# Mutating a minibinder against a tetratricopeptide repeat protein

The target was a tetratricopeptide repeat-containing protein from Bacillota.

Target sequence: MFFFKKKNQPTETVASITKTEVVGPDLRIRVEQLKNELEVANGDLRLQILNELGSKSFVLQETDAAIQYYEMSIQENRTLGKAYTDLLKLYNIKRKEAVNSKNDEQLQQYLSKIDDLMKLSKDVIRGLD

Starting binder sequence: MSEEDERLKERALRHFRNIAKYADPEELEAFLTLFEKLAEGMENREELKRKLREIYEEVMRKR

Backbone model:
Amino acid sequence: MFFFKKKNQPTETVASITKTEVVGPDLRIRVEQLKNELEVANGDLRLQILNELGSKSFVLQETDAAIQYYEMSIQENRTLGKAYTDLLKLYNIKRKEAVNSKNDEQLQQYLSKIDDLMKLSKDVIRGLD
Amino acid sequence: MSEEDERLKERALRHFRNIAKYADPEELEAFLTLFEKLAEGMENREELKRKLREIYEEVMRKR
């Protein structure tokens, strides 16, 4: 079983955290600016803003917010890019939290979300909705 | 050879390359396994599996 469906002996890696963004007051200011822009954005611009909010929330370690923004992005445009892979990482963070805290409800919730996300790749490749 | 299977191969390779830009080593290995399973029903599955592994190994060399 891979890390998607059960614990893998190799632990989660922090090596995937980008070093191009520095956590600080500027990042939080940009998040608030993006939230305001999101309220009036449509189409491709909206998707870009959702992905930026997801990414920046992830860097800020605001896991629930990052999940929310990336789920909105994927719901509005089903693609297998950075939003997809980051969302999978975030689901695994929530899954590992549930294991560590023995929260079975959260564990089953995020196992299901992981399975659905993996199924999405199959549908996108084959052209199924 | 099925034209539909060639289109699916091209789509799978394009998507796998895109995932490979962002996935961690463990994630990419899991996706390689998933994509190889998706290939099993295709007439050109051996070529697809070979190309998927080539992308995987290329990315792993850079890390």

All structures and outcomes below were computed predictions, not laboratory measurements.

## 1. L34→H

Relative to the starting binder, L34→H greatly strengthened the predicted association with the target. Leucine, on binder helix 2, had simply rested against target M118. Histidine kept that contact and added hydrogen bonds to the M118 backbone and target S121. Its ring can both pack and pair with polar groups, which probably explained the gain. This variant became the baseline, the best design so far and the parent for further mutations.

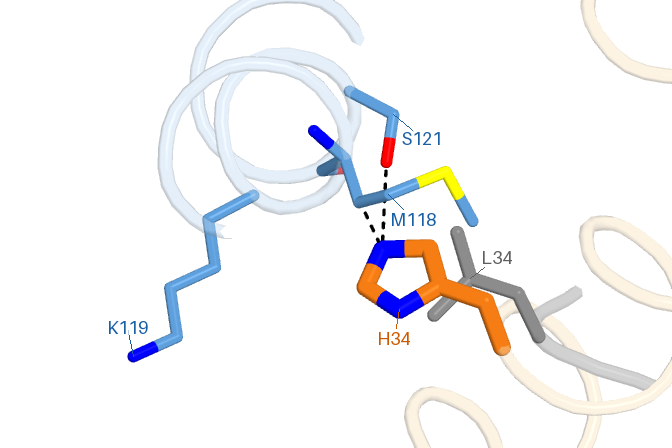
L34→H beside target M118, K119 and S121, with the old side chain gray, the new one orange and target residues blue. These views use one predicted model apiece and draw its polar contacts as dashes; the text follows the consensus of the predictions, so the two can differ.

## 2. R7→L, R11→F, E27→Y

The R7→L, R11→F, E27→Y variant looked like a large step backward in the prediction and was discarded. It had no reliable placement on the target. Binder R7 had made no lasting contact, but R11 had hydrogen-bonded to the backbone of target I125, and E27 had formed a salt bridge with target K89. Losing either polar interaction could have contributed.

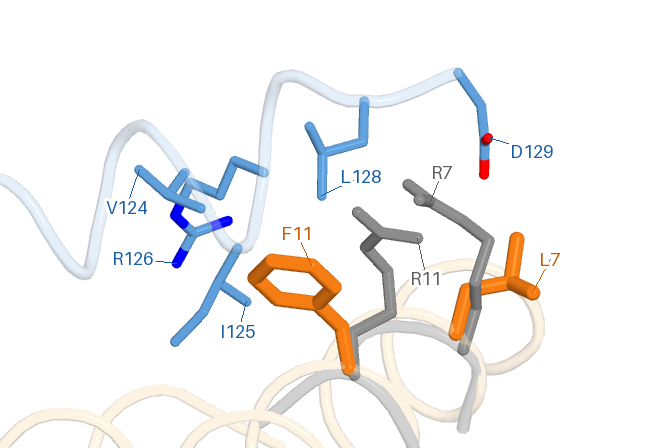
R11→F and R7→L, overlaid on the baseline pose, with target V124, I125 and R126.

## 3. I19→Y

Applied to the baseline, I19→Y yielded a much looser predicted binder and was not kept. Isoleucine, on helix 1, had nestled against target L80 and Y84, whereas the variant found no convincing binding mode. Tyrosine was probably too bulky for this hydrophobic patch.

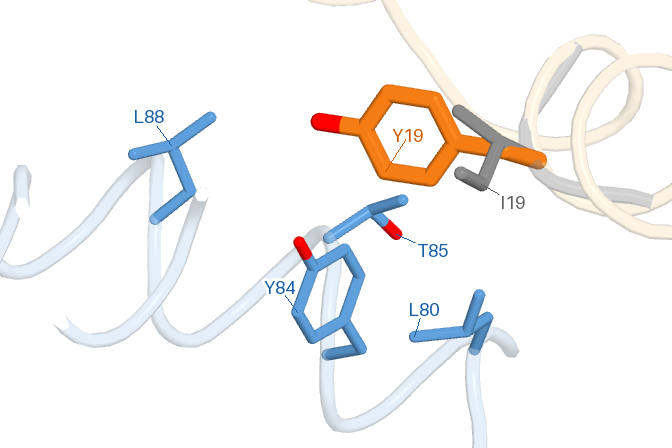
I19→Y, overlaid on the baseline pose, with target L80, Y84, T85 and L88.

## 4. R11→H, A30→L, F31→Y

Against the baseline, R11→H, A30→L and F31→Y sharply lowered predicted affinity and were dropped. Binder H11 lost arginine's hydrogen bond to target I125. L30 reached target I114, where alanine had only grazed target M118, and Y31 exchanged packing against target Y84 for a hydrogen bond to target N92. The binder shifted, taking its N18 and I19 off target L80. The new contacts apparently did not repay those losses.

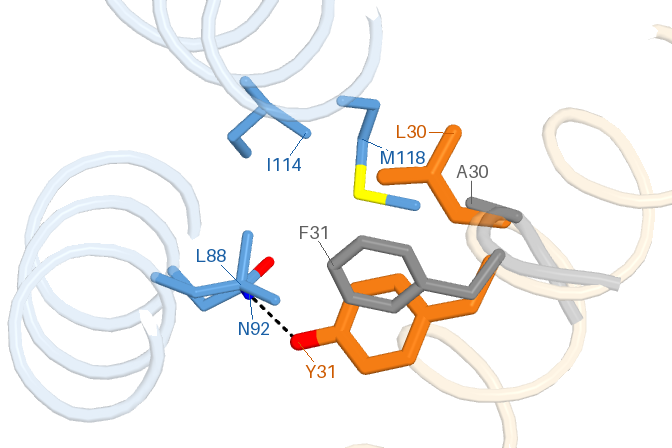
F31→Y and A30→L with target L88, N92, I114 and M118, the old binder overlaid on the new pose.

## 5. Y22→T, A30→M

For Y22→T with A30→M, the computed outcome was a binder likely far looser than the baseline, which stood. No dependable complex emerged. Binder Y22 had lain across target G81, K82 and T85, a surface threonine was probably too small to cover, although the longer side chain at binder position 30 may also have interfered.

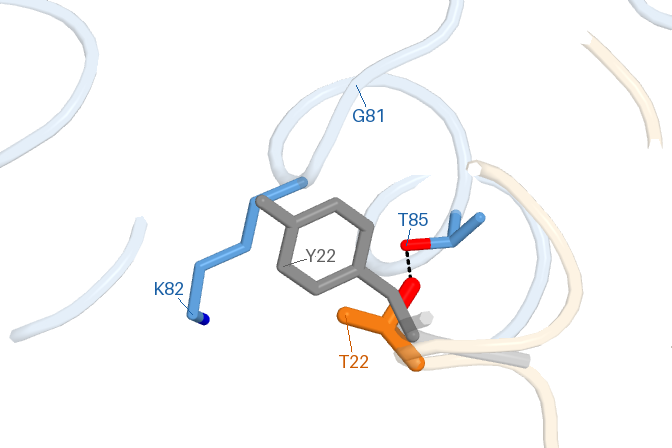
Y22→T beside target G81, K82 and T85.

## 6. H15→N, I19→L, E43→R

Next, H15→N, I19→L and E43→R were examined. Predicted binding was enhanced, and all three entered the baseline. Binder N15 kept histidine's contact with target L80 but not those with target V124 and I125. L19 still packed against target L80 and Y84, while binder loop position 43 made no persistent contact before or after. Binder F31 also lost target M118, so the contacts did not explain the gain.

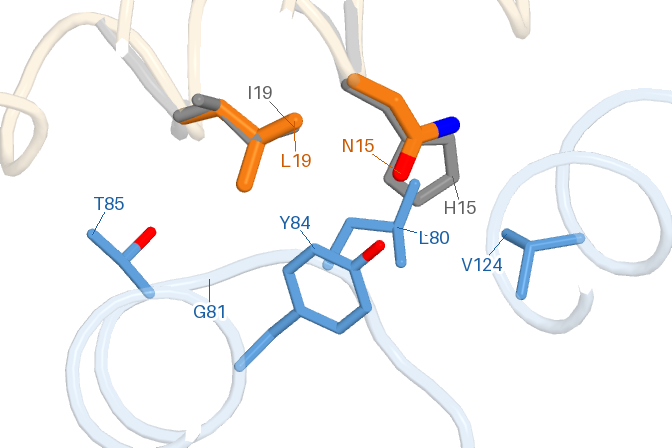
I19→L and H15→N with target L80, Y84 and V124, the old binder overlaid on the new pose.

## 7. A12→K, Y22→F

Relative to the new baseline, A12→K with Y22→F greatly weakened the modelled association and was rejected. The binder's placement became uncertain. Its A12 had just brushed target I125, where a long, charged lysine may have fitted poorly. Phenylalanine retained the ring that had covered target G81, K82 and T85, but the missing hydroxyl could also have mattered.

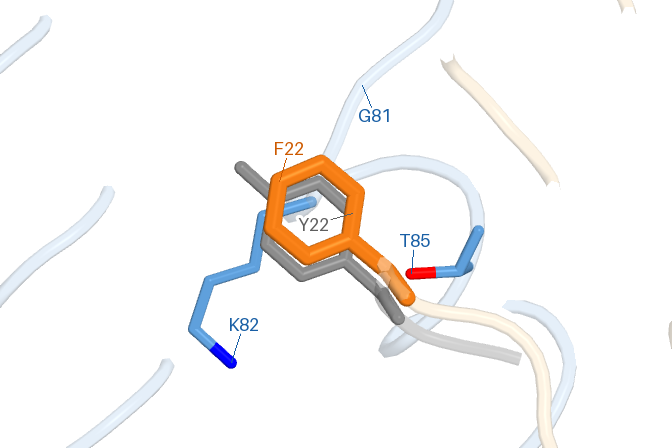
Y22→F beside target G81, K82 and T85.

## 8. L8→E, F31→L

The L8→E, F31→L variant looked like an improvement in the prediction and became the baseline. On helix 1, E8 preserved leucine's packing against target R126 and added a salt bridge to its positive charge. On helix 2, L31 kept phenylalanine's contacts with target Y84 and L88 and regained target M118. Elsewhere, binder L19 and A23 met target T85, and binder D24 paired with target K89. Charge pairing, a closer hydrophobic fit, or both may have helped.

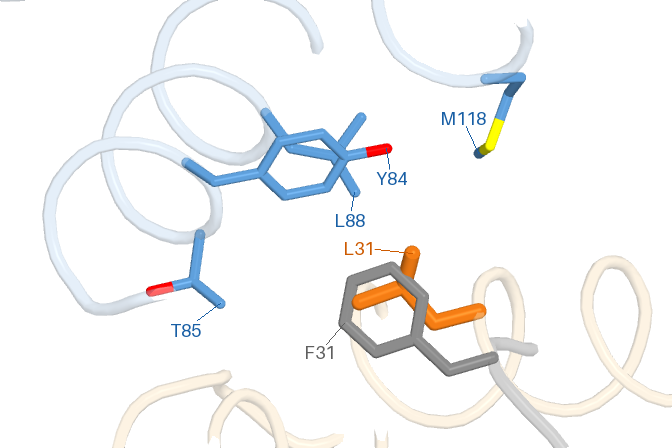
F31→L beside target Y84, T85, L88 and M118.

## 9. L38→W

Applied to this binder, L38→W yielded predicted binding about equal to the baseline, so leucine stayed. On helix 2, L38 had packed against target K122 and hydrogen-bonded through its own backbone to target R126. Tryptophan leaned on target I125 instead, apparently an even trade.

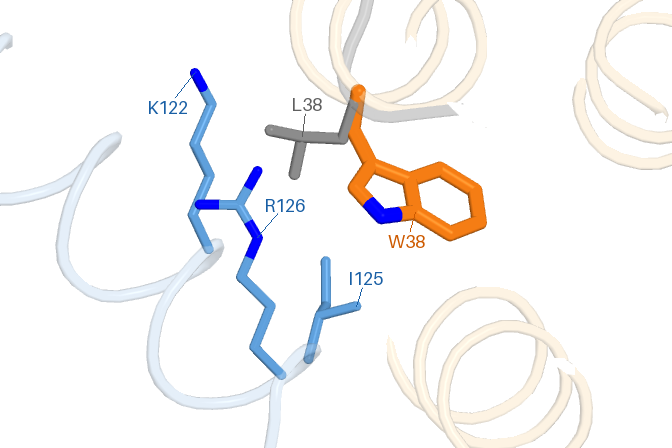
L38→W beside target K122, I125 and R126.

## 10. E8→D, R11→T

Compared with the baseline, E8→D with R11→T lowered predicted affinity and was set aside. Binder D8 kept the negative charge but lost the salt bridge to target R126. T11 still touched target I125 but no longer bonded to its backbone. Both replacements probably lacked the necessary reach.

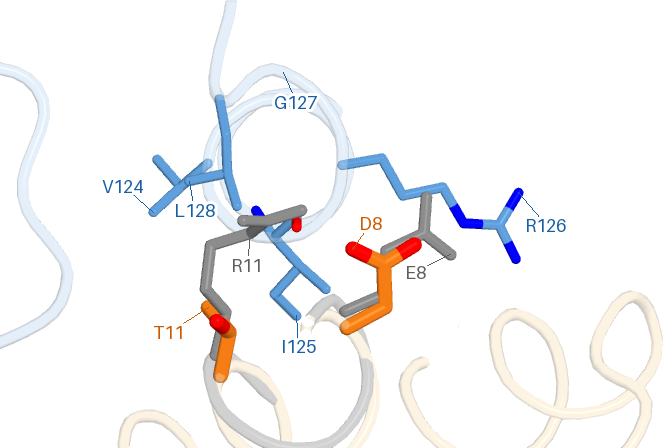
R11→T and E8→D beside target V124, I125, R126 and G127.

## 11. E8→F, E27→Q, H34→R

For E8→F, E27→Q and H34→R, the computed outcome was a likely looser binder, leaving the baseline unchanged. Binder F8 packed against target I125 and R126 but could form no salt bridge. Q27 gave up glutamate's contacts with target L88 and N92 while bonding to the backbone of target T85. R34 stayed against target M118 without histidine's hydrogen bonds. Any of these losses could have been responsible.

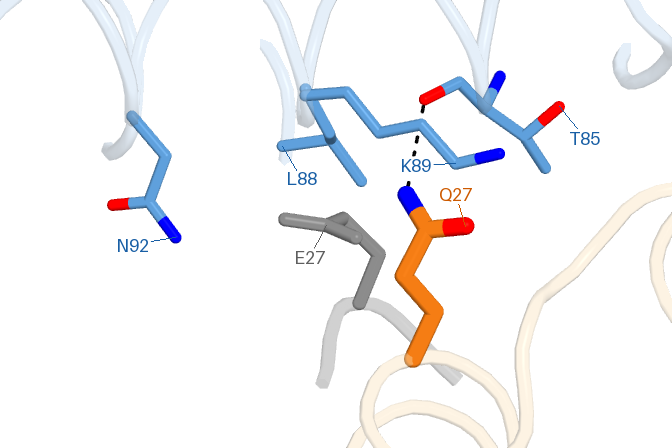
E27→Q beside target T85, L88, K89 and N92.

## 12. E8→W, R11→M, L19→W

Here E8→W, R11→M and L19→W were examined. Predicted binding was greatly diminished, and none was retained. The variant had no well-defined docking position. It lacked the side chains that had bonded to target R126 and I125, and it put tryptophan where leucine had fitted among target L80, G81, Y84 and T85. As with I19→Y, crowding was plausible.

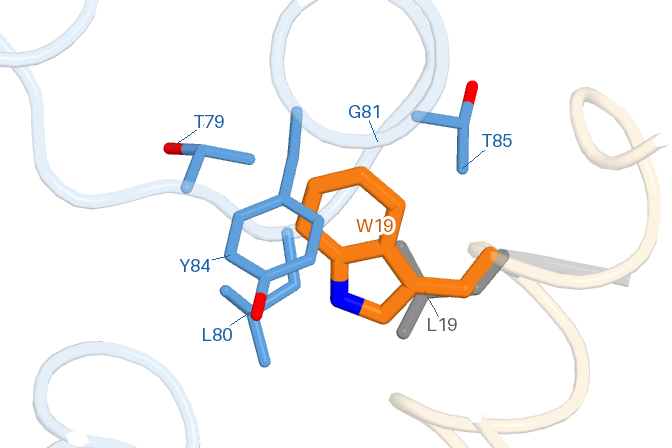
L19→W, overlaid on the baseline pose, with target L80, G81, Y84 and T85.

## 13. L31→A, M42→L

Relative to the baseline, L31→A with M42→L severely weakened the predicted association and was discarded. Alanine no longer reached target Y84, L88 or M118, and the salt bridges from binder E8 and D24 disappeared. Binder loop position 42 only skimmed target R126 with either residue, so lost hydrophobic packing seemed the likelier cause, though it was not tested alone.

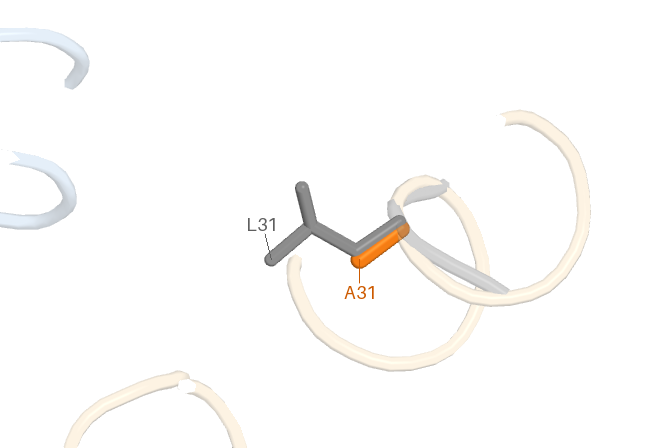
L31→A, with the old binder overlaid on the new pose.

## 14. R11→K, N15→S, E27→L

The R11→K, N15→S, E27→L variant looked like a major setback in the prediction and was dropped. Binder K11 moved its hydrogen bond from the backbone of target I125 to that of V124, while S15 still touched target L80. L27 packed against target T85, L88 and K89 but could not bond to target N92. Binder E8 and D24 again lost their salt bridges, suggesting effects beyond the mutated sites.

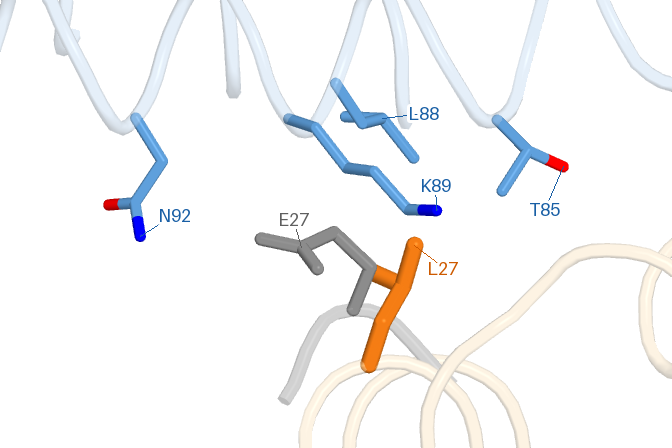
E27→L beside target T85, L88, K89 and N92.

## 15. E8→L, N15→E, L38→R

Applied together, E8→L, N15→E and L38→R yielded a far looser predicted binder, and the baseline stood. No trustworthy arrangement was found. Restoring binder L8 removed the charge that paired with target R126, although earlier designs had docked with that leucine. Glutamate near hydrophobic target L80, or arginine near positive target K122 and R126, may have added to the cost.

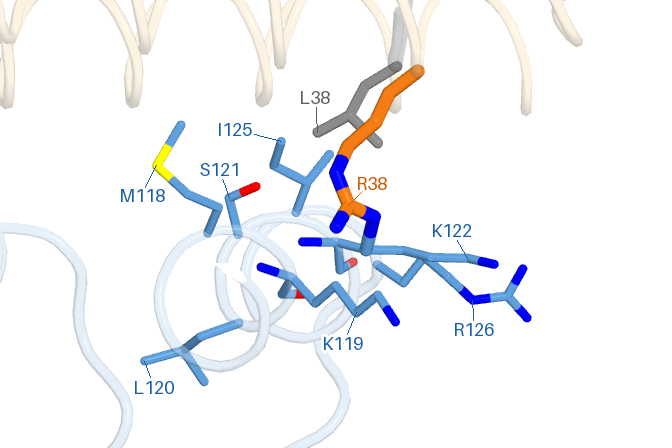
L38→R beside target S121, K122, I125 and R126.

## 16. L19→S, E27→T

Against the baseline, L19→S with E27→T lowered computed affinity and was not adopted. Binder S19 bonded through its backbone to target T85 but lost leucine's packing around target L80 and Y84. T27 kept target L88 while releasing target K89 and N92. Binder E26 picked up N92 but lost its salt bridge to target R95. The small polar replacements probably left too much surface uncovered.

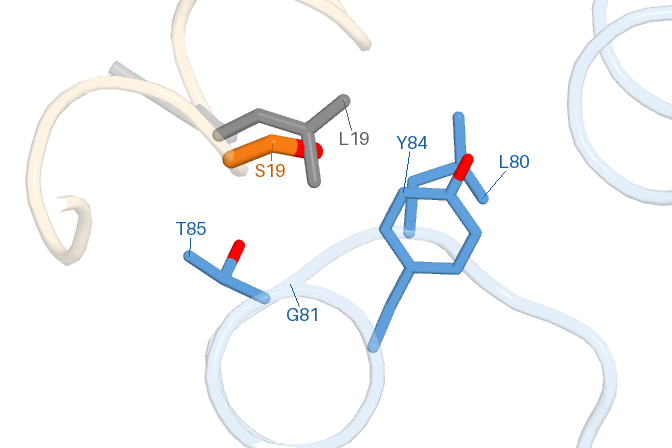
L19→S beside target L80, G81, Y84 and T85.

## 17. K21→Q, A23→D

For K21→Q with A23→D, the computed outcome was a binder likely much looser than the baseline, and neither was kept. Binder position 21 had no stable target contact in either form. In the loop, A23 had sat against target T85, whereas aspartate only grazed it and target K89. The binder moved, and its D24 and E26 lost salt bridges to target K89, R95 and K96. A larger, charged residue may have been hard to accommodate in alanine's place.

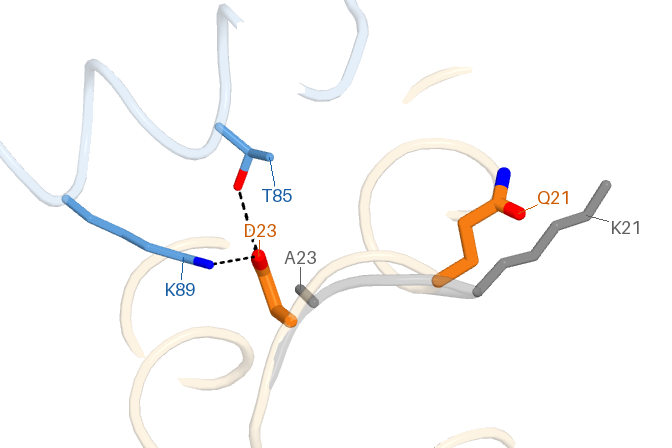
A23→D and K21→Q with target T85 and K89, the old binder overlaid on the new pose.

## The final design and what the predictions favored

The best design was variant 8, carrying L8→E, H15→N, I19→L, F31→L, L34→H and E43→R. It was predicted to bind far better than the starting binder.

Final sequence: MSEEDEREKERALRNFRNLAKYADPEELEALLTHFEKLAEGMRNREELKRKLREIYEEVMRKR

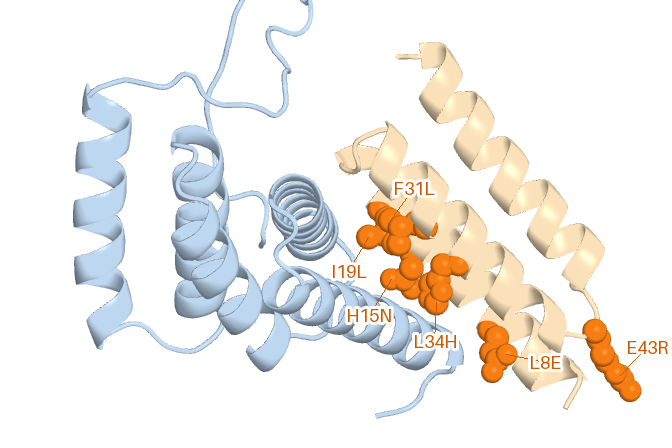
The final complex, with the target pale blue, the binder pale orange and side chains that differ from the start as orange spheres.

The predictions favored medium-sized hydrophobic side chains at the center: binder L19 against target L80 and Y84, and binder L31 against target Y84, L88 and M118. Around them, binder Y22 and a small A23 covered target T85, while binder A12 and F35 met target I125. Position 38 tolerated leucine or tryptophan.

At the edges, they favored polar side chains able to reach their partners. Binder H34, the only gain traced to a single mutation, bonded to target M118 and S121. Binder E8 paired with target R126, and binder R11 bonded to the backbone of target I125. The binder's acidic D24, E26 and E27 complemented target K89, N92, R95 and K96.

The predictions disfavored large aromatics at binder position 19, very small residues at 19 or 31, shorter side chains at 8 and 11, replacement of Y22 or E27, and new charges at 12, 15, 23 or 38. Apart from tyrosine at 19, these cautions came from combined mutations and so remained inferences.